Biochemist: Our target is a DUF2007 domain-containing protein from unclassified Flavobacteriaceae, possibly just one domain of it, and the binder is an antibody Fv.

The target sequence is MPHNFVLIYRGSLINVMSLSDALSTKGIVPIVKDPQESARLAGFASMTQQQTLWVHKSEEQQALQSLKSLAL

The starting antibody is VH: EVQLVESGPALVKPTQTLTLTCSFSGFSVSTSDVHISWIRQPPGKALEWLALILSDSRKSYITYSSSLKTRLTISKDTSKSQVVLTMTNMDPVDTATYYCARLGSSESTGSYFFDLWGRGTLVTVSS VL: QPVLTQPPSASGTPGQRVTISCSGSSSIIDSYGVSWYQQVPGTAPKLLIYGNSKRPSGVPDRFSGSKSATSASLAISGLQSEDEADYYCAALFIGGRLPVVFGGGTKLTVL

The predicted pose of the binder on its target:
Amino acid sequence: MPHNFVLIYRGSLINVMSLSDALSTKGIVPIVKDPQESARLAGFASMTQQQTLWVHKSEEQQALQSLKSLAL
Amino acid sequence: EVQLVESGPALVKPTQTLTLTCSFSGFSVSTSDVHISWIRQPPGKALEWLALILSDSRKSYITYSSSLKTRLTISKDTSKSQVVLTMTNMDPVDTATYYCARLGSSESTGSYFFDLWGRGTLVTVSS
Amino acid sequence: QPVLTQPPSASGTPGQRVTISCSGSSSIIDSYGVSWYQQVPGTAPKLLIYGNSKRPSGVPDRFSGSKSATSASLAISGLQSEDEADYYCAALFIGGRLPVVFGGGTKLTVL
């Protein structure tokens, strides 16, 4: 993950794509990562969430507002 | 075993609206979890993604190919275990085999892929 | 618009090893896994590889997949005449406009 990106949301593909679409209408392009792949590379087998959504730190407040308005 | 079957007209005239149905068979009462995409293929050409619906018991997420977004509508009919695609203003260049496919996932790999495809239905757009 | 690029054709002789490349940005390739589909002429595509390298039940182990940061590869060892088909790579791309991207396809000829 690039140094200036922060985690906004962790959840299902439906919710992550809904949030990504809402952010895109505001000109924000998030990074979506699979935390399960990261845990496998580190040797951990347990995953409770499927997807993570990250934005640049300068976009954090606007992204959190969008997340709040979606009520995921 | 779950099967997907596309149905719709074999022939459509230019400017008409195409309605295609993807029917599920051989599946359980968990049909409220619907992850279906439409993909088309003009004769002799590449696969082209059209639309995706991700749906559970509470909400849906729908997305379309950006170039075709204004012409496409995808919806779920839960009472009939079907997904319906409509495409407006058909043109001869839209002649293709239309597939529905299920979006599957693997928790162990964190990946998504089309694990089940219908056999496809050929739609010809001609006067 | 995100793109996955495949060579339009590939060929080999029976028993040889053939590879088919699939190139794209790291945001496409290094995201939700690359999948590969085999399409025998006149039939629907069939899932061949998922999660970059996994085979679903019923796919022979002579089919294998791999990836780097900007490329995925399908390898077919022990090439057989029934492997003559079109091969497509695909990936999900979230963070852009197209959540699903297909490559342009590769026609494999067995000589």

What does the site look like?

Structural biologist: The structures and binding effects we discuss all come from prediction, and none is measured. Numbering runs sequentially along each chain.

A target helix presents Leu13, Ile14 and Met17 as a hydrophobic patch. Heavy Leu54 rests on Leu13 and Ile14. Heavy Asp56 and Lys59 also meet Ile14, with the lysine hydrogen bonding to Asn15, while heavy Tyr61 lies across Met17, Ser18 and Asp21. Light Ile94 spans Met17 and the strand residue Val32. Heavy Tyr112 touches Leu13, light Tyr32 touches Val32, and both hydrogen bond to target Gln51.

Biochemist: The first step swaps heavy leucine 54 to aspartate and light tyrosine 32 to valine. What happens?

Structural biologist: The pair is predicted to diminish binding, so the starting design remains our reference, the best so far. No reliable pose emerges. A charge in CDR-H2 probably suits target Leu13 and Ile14 poorly, and valine in CDR-L1 cannot keep the hydrogen bond to target Gln51. Either could be responsible.

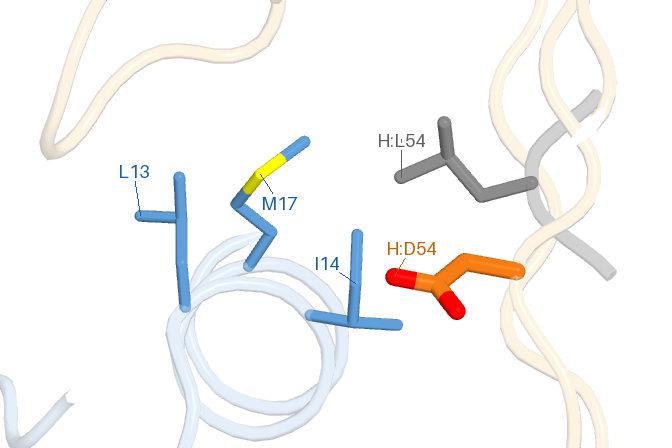
Heavy leucine 54 to aspartate near target Leu13, Ile14 and Met17, with the old side chain gray, the new orange and the target blue. In every panel, a dashed line is a polar contact in that particular model; the text follows the consensus of the predictions, so the two can differ.

Biochemist: And heavy tyrosine 61 to leucine with heavy serine 108 to asparagine?

Structural biologist: That underperforms in silico, and its placement is uncertain. Leucine may cover the target helix less well than the ring does, though Ser108 in CDR-H3, which grazes target Gln36, changes too.

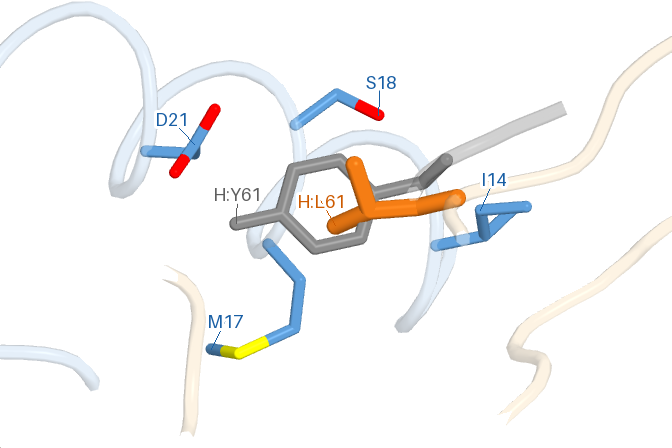
Heavy tyrosine 61 to leucine, with target Ile14, Met17, Ser18 and Asp21.

Biochemist: What about heavy serine 55 to arginine with heavy tyrosine 61 to serine?

Structural biologist: The modelled interaction gets weaker. Ser55 only brushes target Ile14, so arginine might crowd that spot, or the missing ring might matter. There is no dependable structure to decide between them.

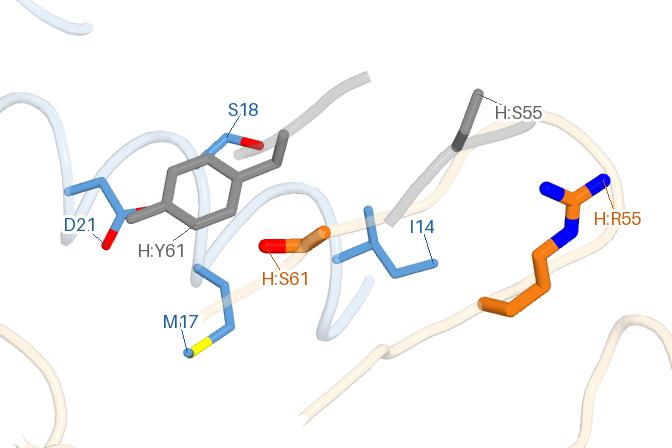
Heavy serine 55 to arginine and tyrosine 61 to serine, near target Ile14 and Met17.

Biochemist: Heavy leucine 54 to phenylalanine, plus heavy glutamate 107 to glutamine?

Structural biologist: Predicted binding is about level, so neither is kept. Phenylalanine retains target Leu13 and Ile14 and adds Met17. Position 107 moves from skimming target Gln36 and Arg40 to resting on Gln49. The shifted pose loses heavy Tyr112's bond to Gln51, perhaps offsetting those gains.

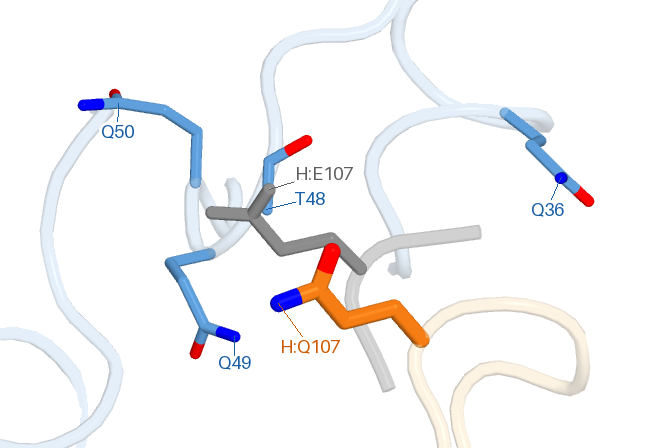
Heavy glutamate 107 to glutamine, with target Gln36 and Gln49.

Biochemist: How does heavy serine 108 to tyrosine fare?

Structural biologist: It is predicted to boost binding and becomes the reference. A faint contact with target Gln36 gives way to a backbone hydrogen bond to Arg40. As the antibody resettles, heavy Glu107 meets target Gln49 and the light Gly96 backbone bonds to Ser20, while light Ile94 leaves Val32. The benefit may come from repositioning more than from the ring.

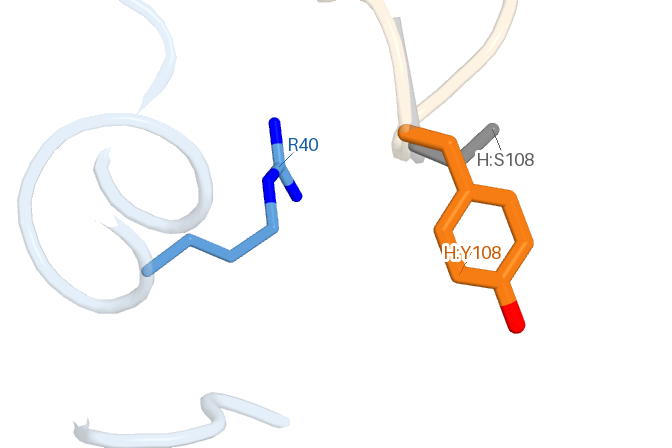
Heavy serine 108 to tyrosine near target Arg40, with the old binder overlaid on the new pose.

Biochemist: From there, heavy tyrosine 61 to leucine with heavy serine 106 to aspartate?

Structural biologist: It comes out far behind in the prediction, with no trustworthy pose. Ser106 has no stable target contact to lose, which casts suspicion on Leu61 again, but the added charge could also hurt.

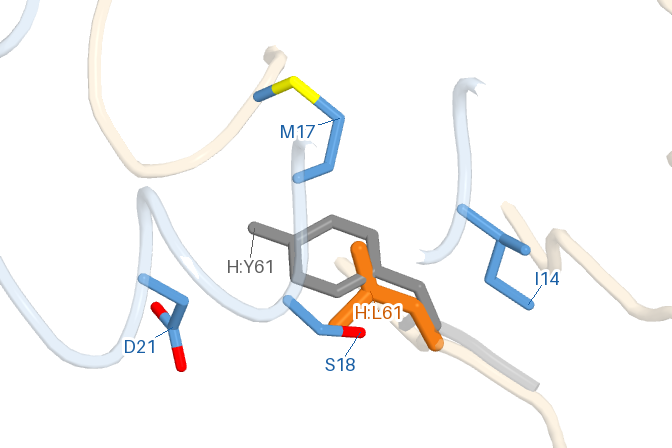
Heavy tyrosine 61 to leucine, beside target Met17, Ser18 and Asp21.

Biochemist: What does heavy leucine 54 to valine do alone?

Structural biologist: It is expected to give a weaker binder. The geometry is unresolved, but the shorter, beta-branched valine probably cannot reach across target Leu13 and Ile14 as leucine does.

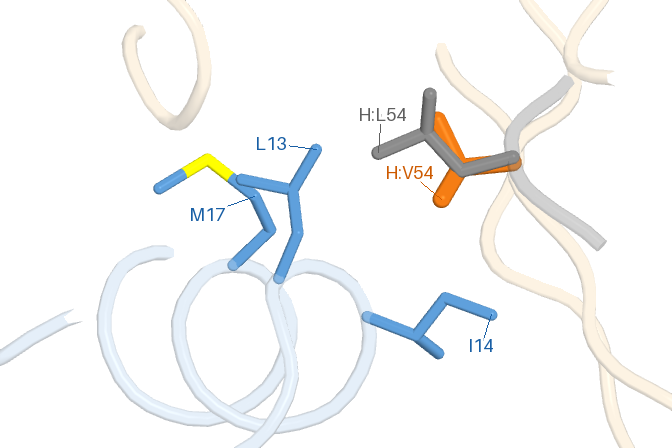
Heavy leucine 54 to valine, overlaid on the earlier pose, with target Leu13, Ile14 and Met17.

Biochemist: Heavy serine 55 to isoleucine together with heavy tyrosine 61 to alanine?

Structural biologist: The prediction is essentially unchanged, and the reference stands. Ile55 still only grazes target Ile14, and Ala61 contacts Ile14 instead of the tyrosine's partners. In a shifted pose, heavy Leu54 and Thr63 take up target Met17, possibly compensating, although light Leu98 leaves it and heavy Tyr112 loses its bond to Gln51.

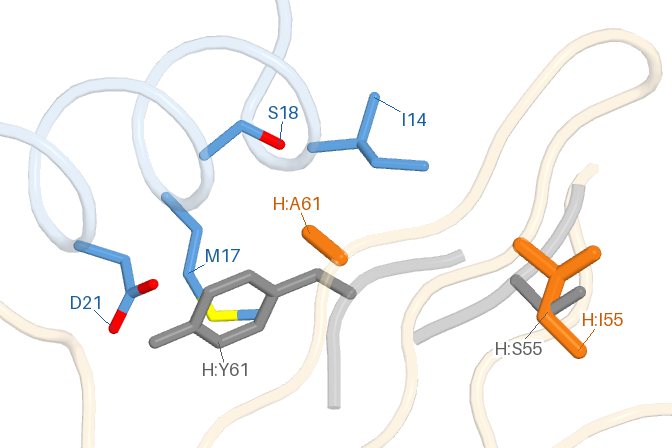
Heavy serine 55 to isoleucine and tyrosine 61 to alanine, with target Ile14 and Met17.

Biochemist: Next, heavy tyrosine 108 to glutamate and light valine 100 to alanine?

Structural biologist: This step outperforms in silico, and both swaps carry forward. The backbone bond from position 108 moves from target Arg40 to Gln36. In the new pose, heavy Ser105 bonds to target Asp34, and heavy Glu107 leaves Gln49 to pair backbones with Gln36. Light Leu98 loses Met17. Light position 100, in CDR-L3, has no steady contact either way, but could act indirectly.

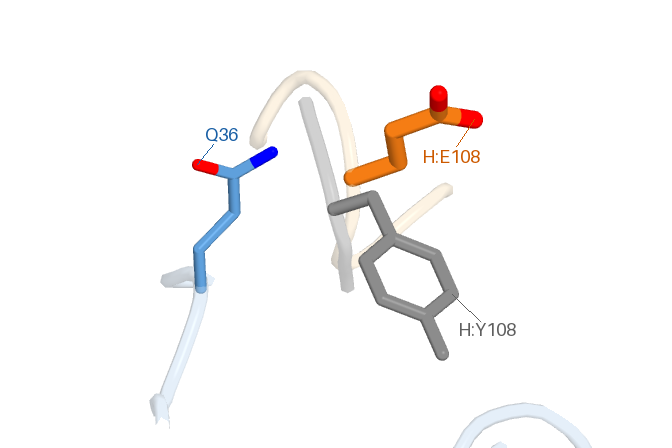
Heavy tyrosine 108 to glutamate near target Gln36, with the old binder overlaid on the new pose.

Biochemist: And heavy leucine 54 to phenylalanine with light phenylalanine 93 to leucine?

Structural biologist: The modelled interaction gets much weaker, and no clear pose remains. Since Phe54 is tolerated in an earlier pairing, the likelier cause is removing light Phe93's ring from target Met17, though the background differs too.

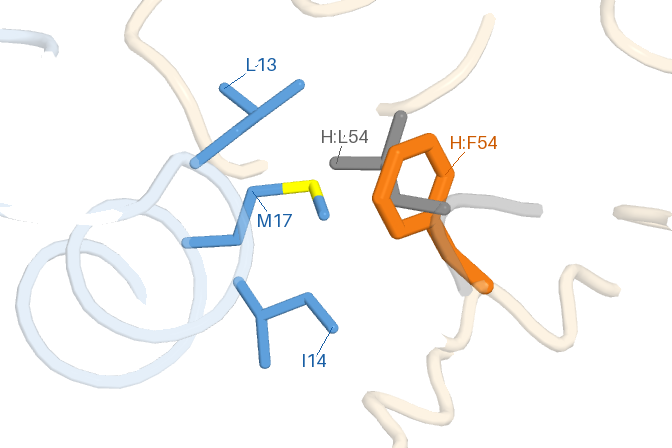
Heavy leucine 54 to phenylalanine, with target Leu13, Ile14 and Met17.

Biochemist: What about heavy serine 106 to leucine?

Structural biologist: It comes out behind in the prediction. Serine skims target Asp34, whereas leucine settles on Ser38, and the shift brings heavy Arg102 onto Phe44 and heavy Phe113 onto Leu41. However, heavy Gly110 and Tyr112 lose hydrogen bonds to the target backbone at Asp34 and Lys33. The new packing apparently fails to repay that.

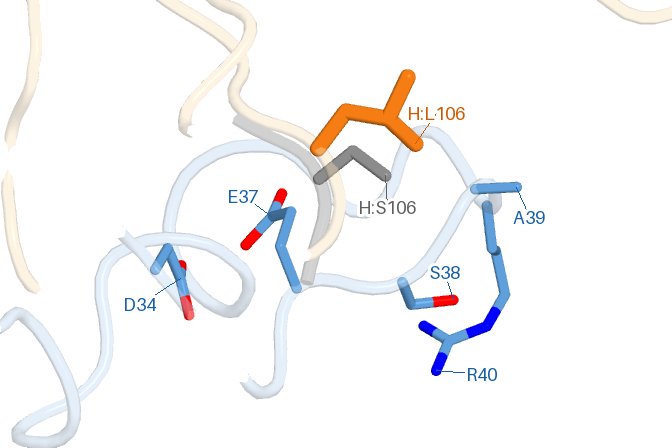
Heavy serine 106 to leucine, near target Asp34 and Ser38.

Biochemist: Heavy tyrosine 112 to leucine?

Structural biologist: Computed binding holds about steady, and the swap is not kept. That is surprising, because the tyrosine touches target Leu13, Val32 through Asp34, Met47 and Gln51, with hydrogen bonds too, while leucine keeps only Met47. Heavy Glu107 gains Arg40, Ser46 and Met47 as the pose moves, but other contacts vanish, so the explanation is incomplete.

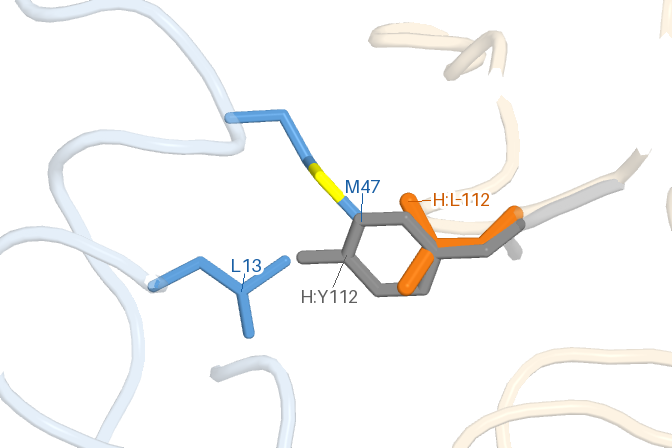
Heavy tyrosine 112 to leucine near target Leu13 and Met47, with the old binder overlaid on the new pose.

Biochemist: How about heavy serine 57 to glycine and light proline 99 to tyrosine?

Structural biologist: That is expected to be a stronger binder, and it becomes the reference. Neither position holds a target contact before or after, so altered loop flexibility is a plausible cause. The pose adjusts: heavy Glu107 gains target Met47 and Gln49, and the heavy Thr109 backbone bonds to Arg40. Heavy His35 and Leu103 leave Met47, and heavy Tyr61 loses a bond to Asp21.

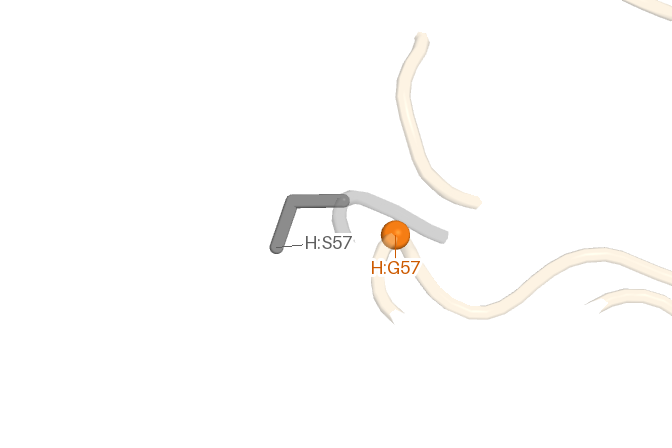
Heavy serine 57 to glycine, with the old binder overlaid on the new pose and no target residue near enough to draw.

Biochemist: Then heavy lysine 59 to arginine with heavy serine 60 to asparagine?

Structural biologist: The modelled interaction gets stronger, and both are kept. Arginine stays against target Ile14 but hydrogen bonds to the Leu70 backbone instead of Asn15. Position 60 gives up a faint touch on Ile14, and heavy Tyr61 slips off Asp21. Arginine's longer reach may help, though the swaps are not separated.

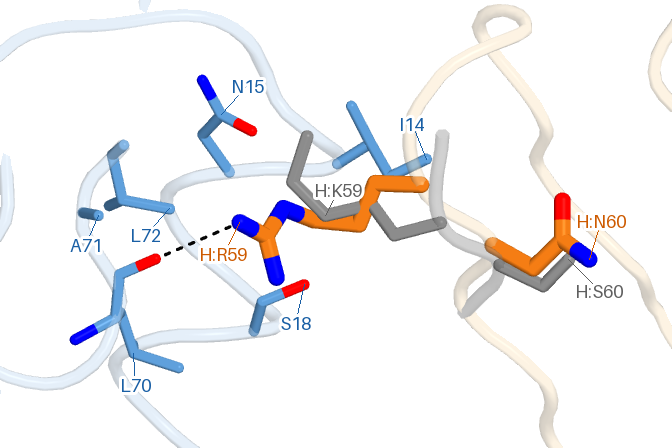
Heavy lysine 59 to arginine and serine 60 to asparagine, with target Ile14, Asn15 and Leu70.

Biochemist: Heavy leucine 54 to isoleucine and heavy glutamate 107 to valine?

Structural biologist: Together they are predicted to diminish binding sharply. Isoleucine keeps target Ile14 but loses Leu13, again suggesting that beta branching fits poorly. Valine sits against target Ser46 through Gln49, a stretch that glutamate only brushes, so closer contact there does not rescue the pair.

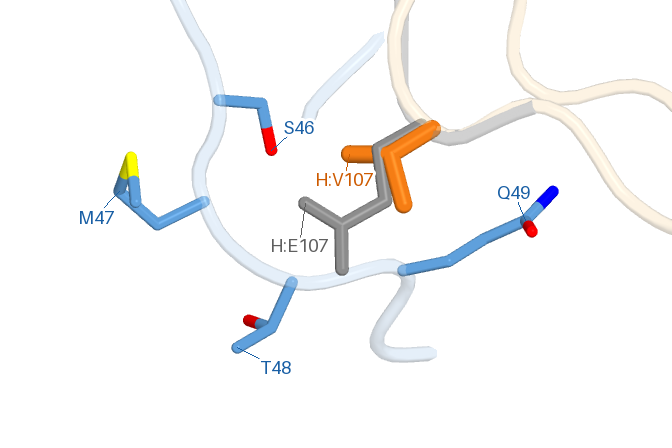
Heavy glutamate 107 to valine, with target Ser46, Met47, Thr48 and Gln49.

Biochemist: What follows from heavy aspartate 56 to tyrosine and heavy tyrosine 61 to proline?

Structural biologist: The design underperforms badly in silico and cannot be placed reliably. The original residues contact target Ile14 and Met17, respectively. A bulky ring might crowd the former, while proline could distort the antibody backbone.

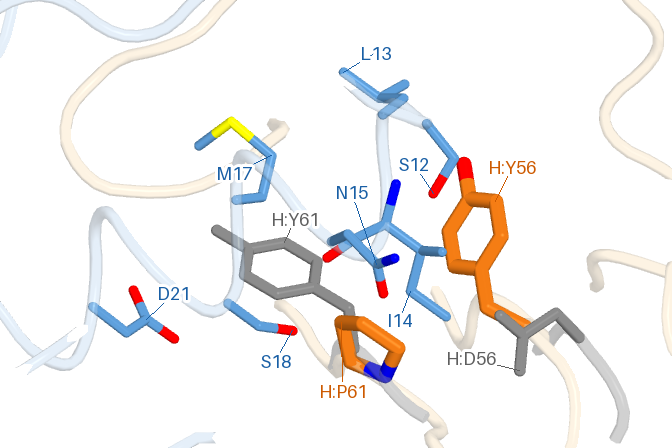
Heavy aspartate 56 to tyrosine and tyrosine 61 to proline, overlaid on the earlier pose, near target Ile14 and Met17.

Biochemist: And heavy glycine 110 to alanine with heavy serine 111 to leucine?

Structural biologist: It roughly ties in the prediction, so the reference stays. Ala110 trades glancing contacts for target Pro35, and position 111 loses its slight touch on Gln49. Heavy Tyr112 also leaves Gln49 and light Ile94 leaves Val32, with little apparent net cost.

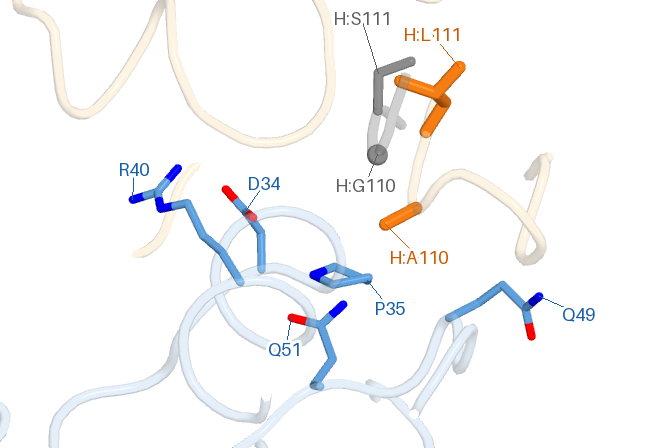
Heavy glycine 110 to alanine and serine 111 to leucine, with target Pro35 and Gln49.

Biochemist: Heavy arginine 58 to aspartate and light arginine 97 to asparagine?

Structural biologist: That is expected to be a far weaker binder. Heavy position 58 loses its hydrogen bond to the target Ala71 backbone. Light Arg97's salt bridge to target Asp21 also disappears, leaving asparagine just grazing Met17 and Asp21. Either loss could matter, and heavy Tyr61 returning to Asp21 does not appear to compensate.

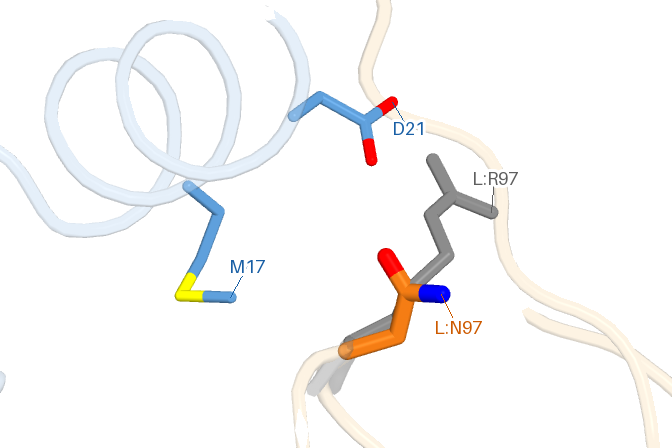
Light arginine 97 to asparagine, with target Met17 and Asp21.

Biochemist: Which design is best overall?

Structural biologist: The one carrying heavy Gly57, Arg59, Asn60 and Glu108 with light Tyr99 and Ala100. It comes out far ahead of the start in the prediction, with moderate confidence in its interface.

Its sequence is VH: EVQLVESGPALVKPTQTLTLTCSFSGFSVSTSDVHISWIRQPPGKALEWLALILSDGRRNYITYSSSLKTRLTISKDTSKSQVVLTMTNMDPVDTATYYCARLGSSEETGSYFFDLWGRGTLVTVSS VL: QPVLTQPPSASGTPGQRVTISCSGSSSIIDSYGVSWYQQVPGTAPKLLIYGNSKRPSGVPDRFSGSKSATSASLAISGLQSEDEADYYCAALFIGGRLYAVFGGGTKLTVL

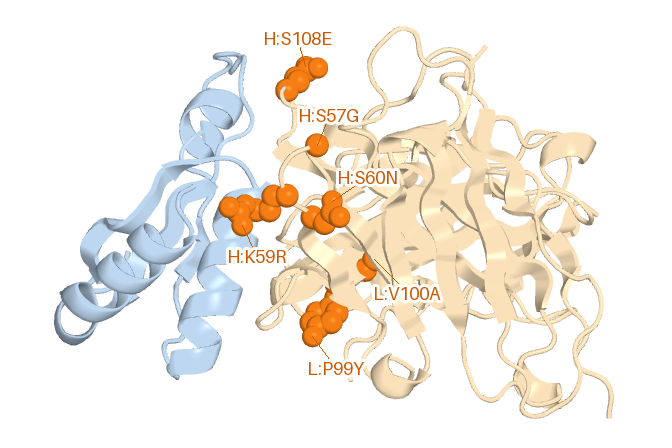
The final complex, with the target pale blue, the binder pale orange and side chains that differ from the start as orange spheres.

Biochemist: So what does this target want from a binder?

Structural biologist: The predictions favor hydrophobic cover over target Leu13, Ile14 and Met17, supplied by heavy Leu54 and Tyr61 and light Ile94 and Leu98. Around that patch, they favor long, positive side chains: heavy Arg58 and Arg59 toward the target's C-terminal backbone, and light Arg97 opposite Asp21. Light Tyr32 supplies a hydrogen bond to Gln51.

They argue against beta-branched residues at heavy 54, leucine at heavy 106 and, less certainly, charge at heavy 54 or losing light Phe93. Tyrosine is the safer choice at heavy 61, although alanine is tolerated in one pairing, and heavy 112 accepts leucine. Much of this rests on paired swaps, but the predictions seem to reward loops that seat the whole antibody well over simply adding contacts.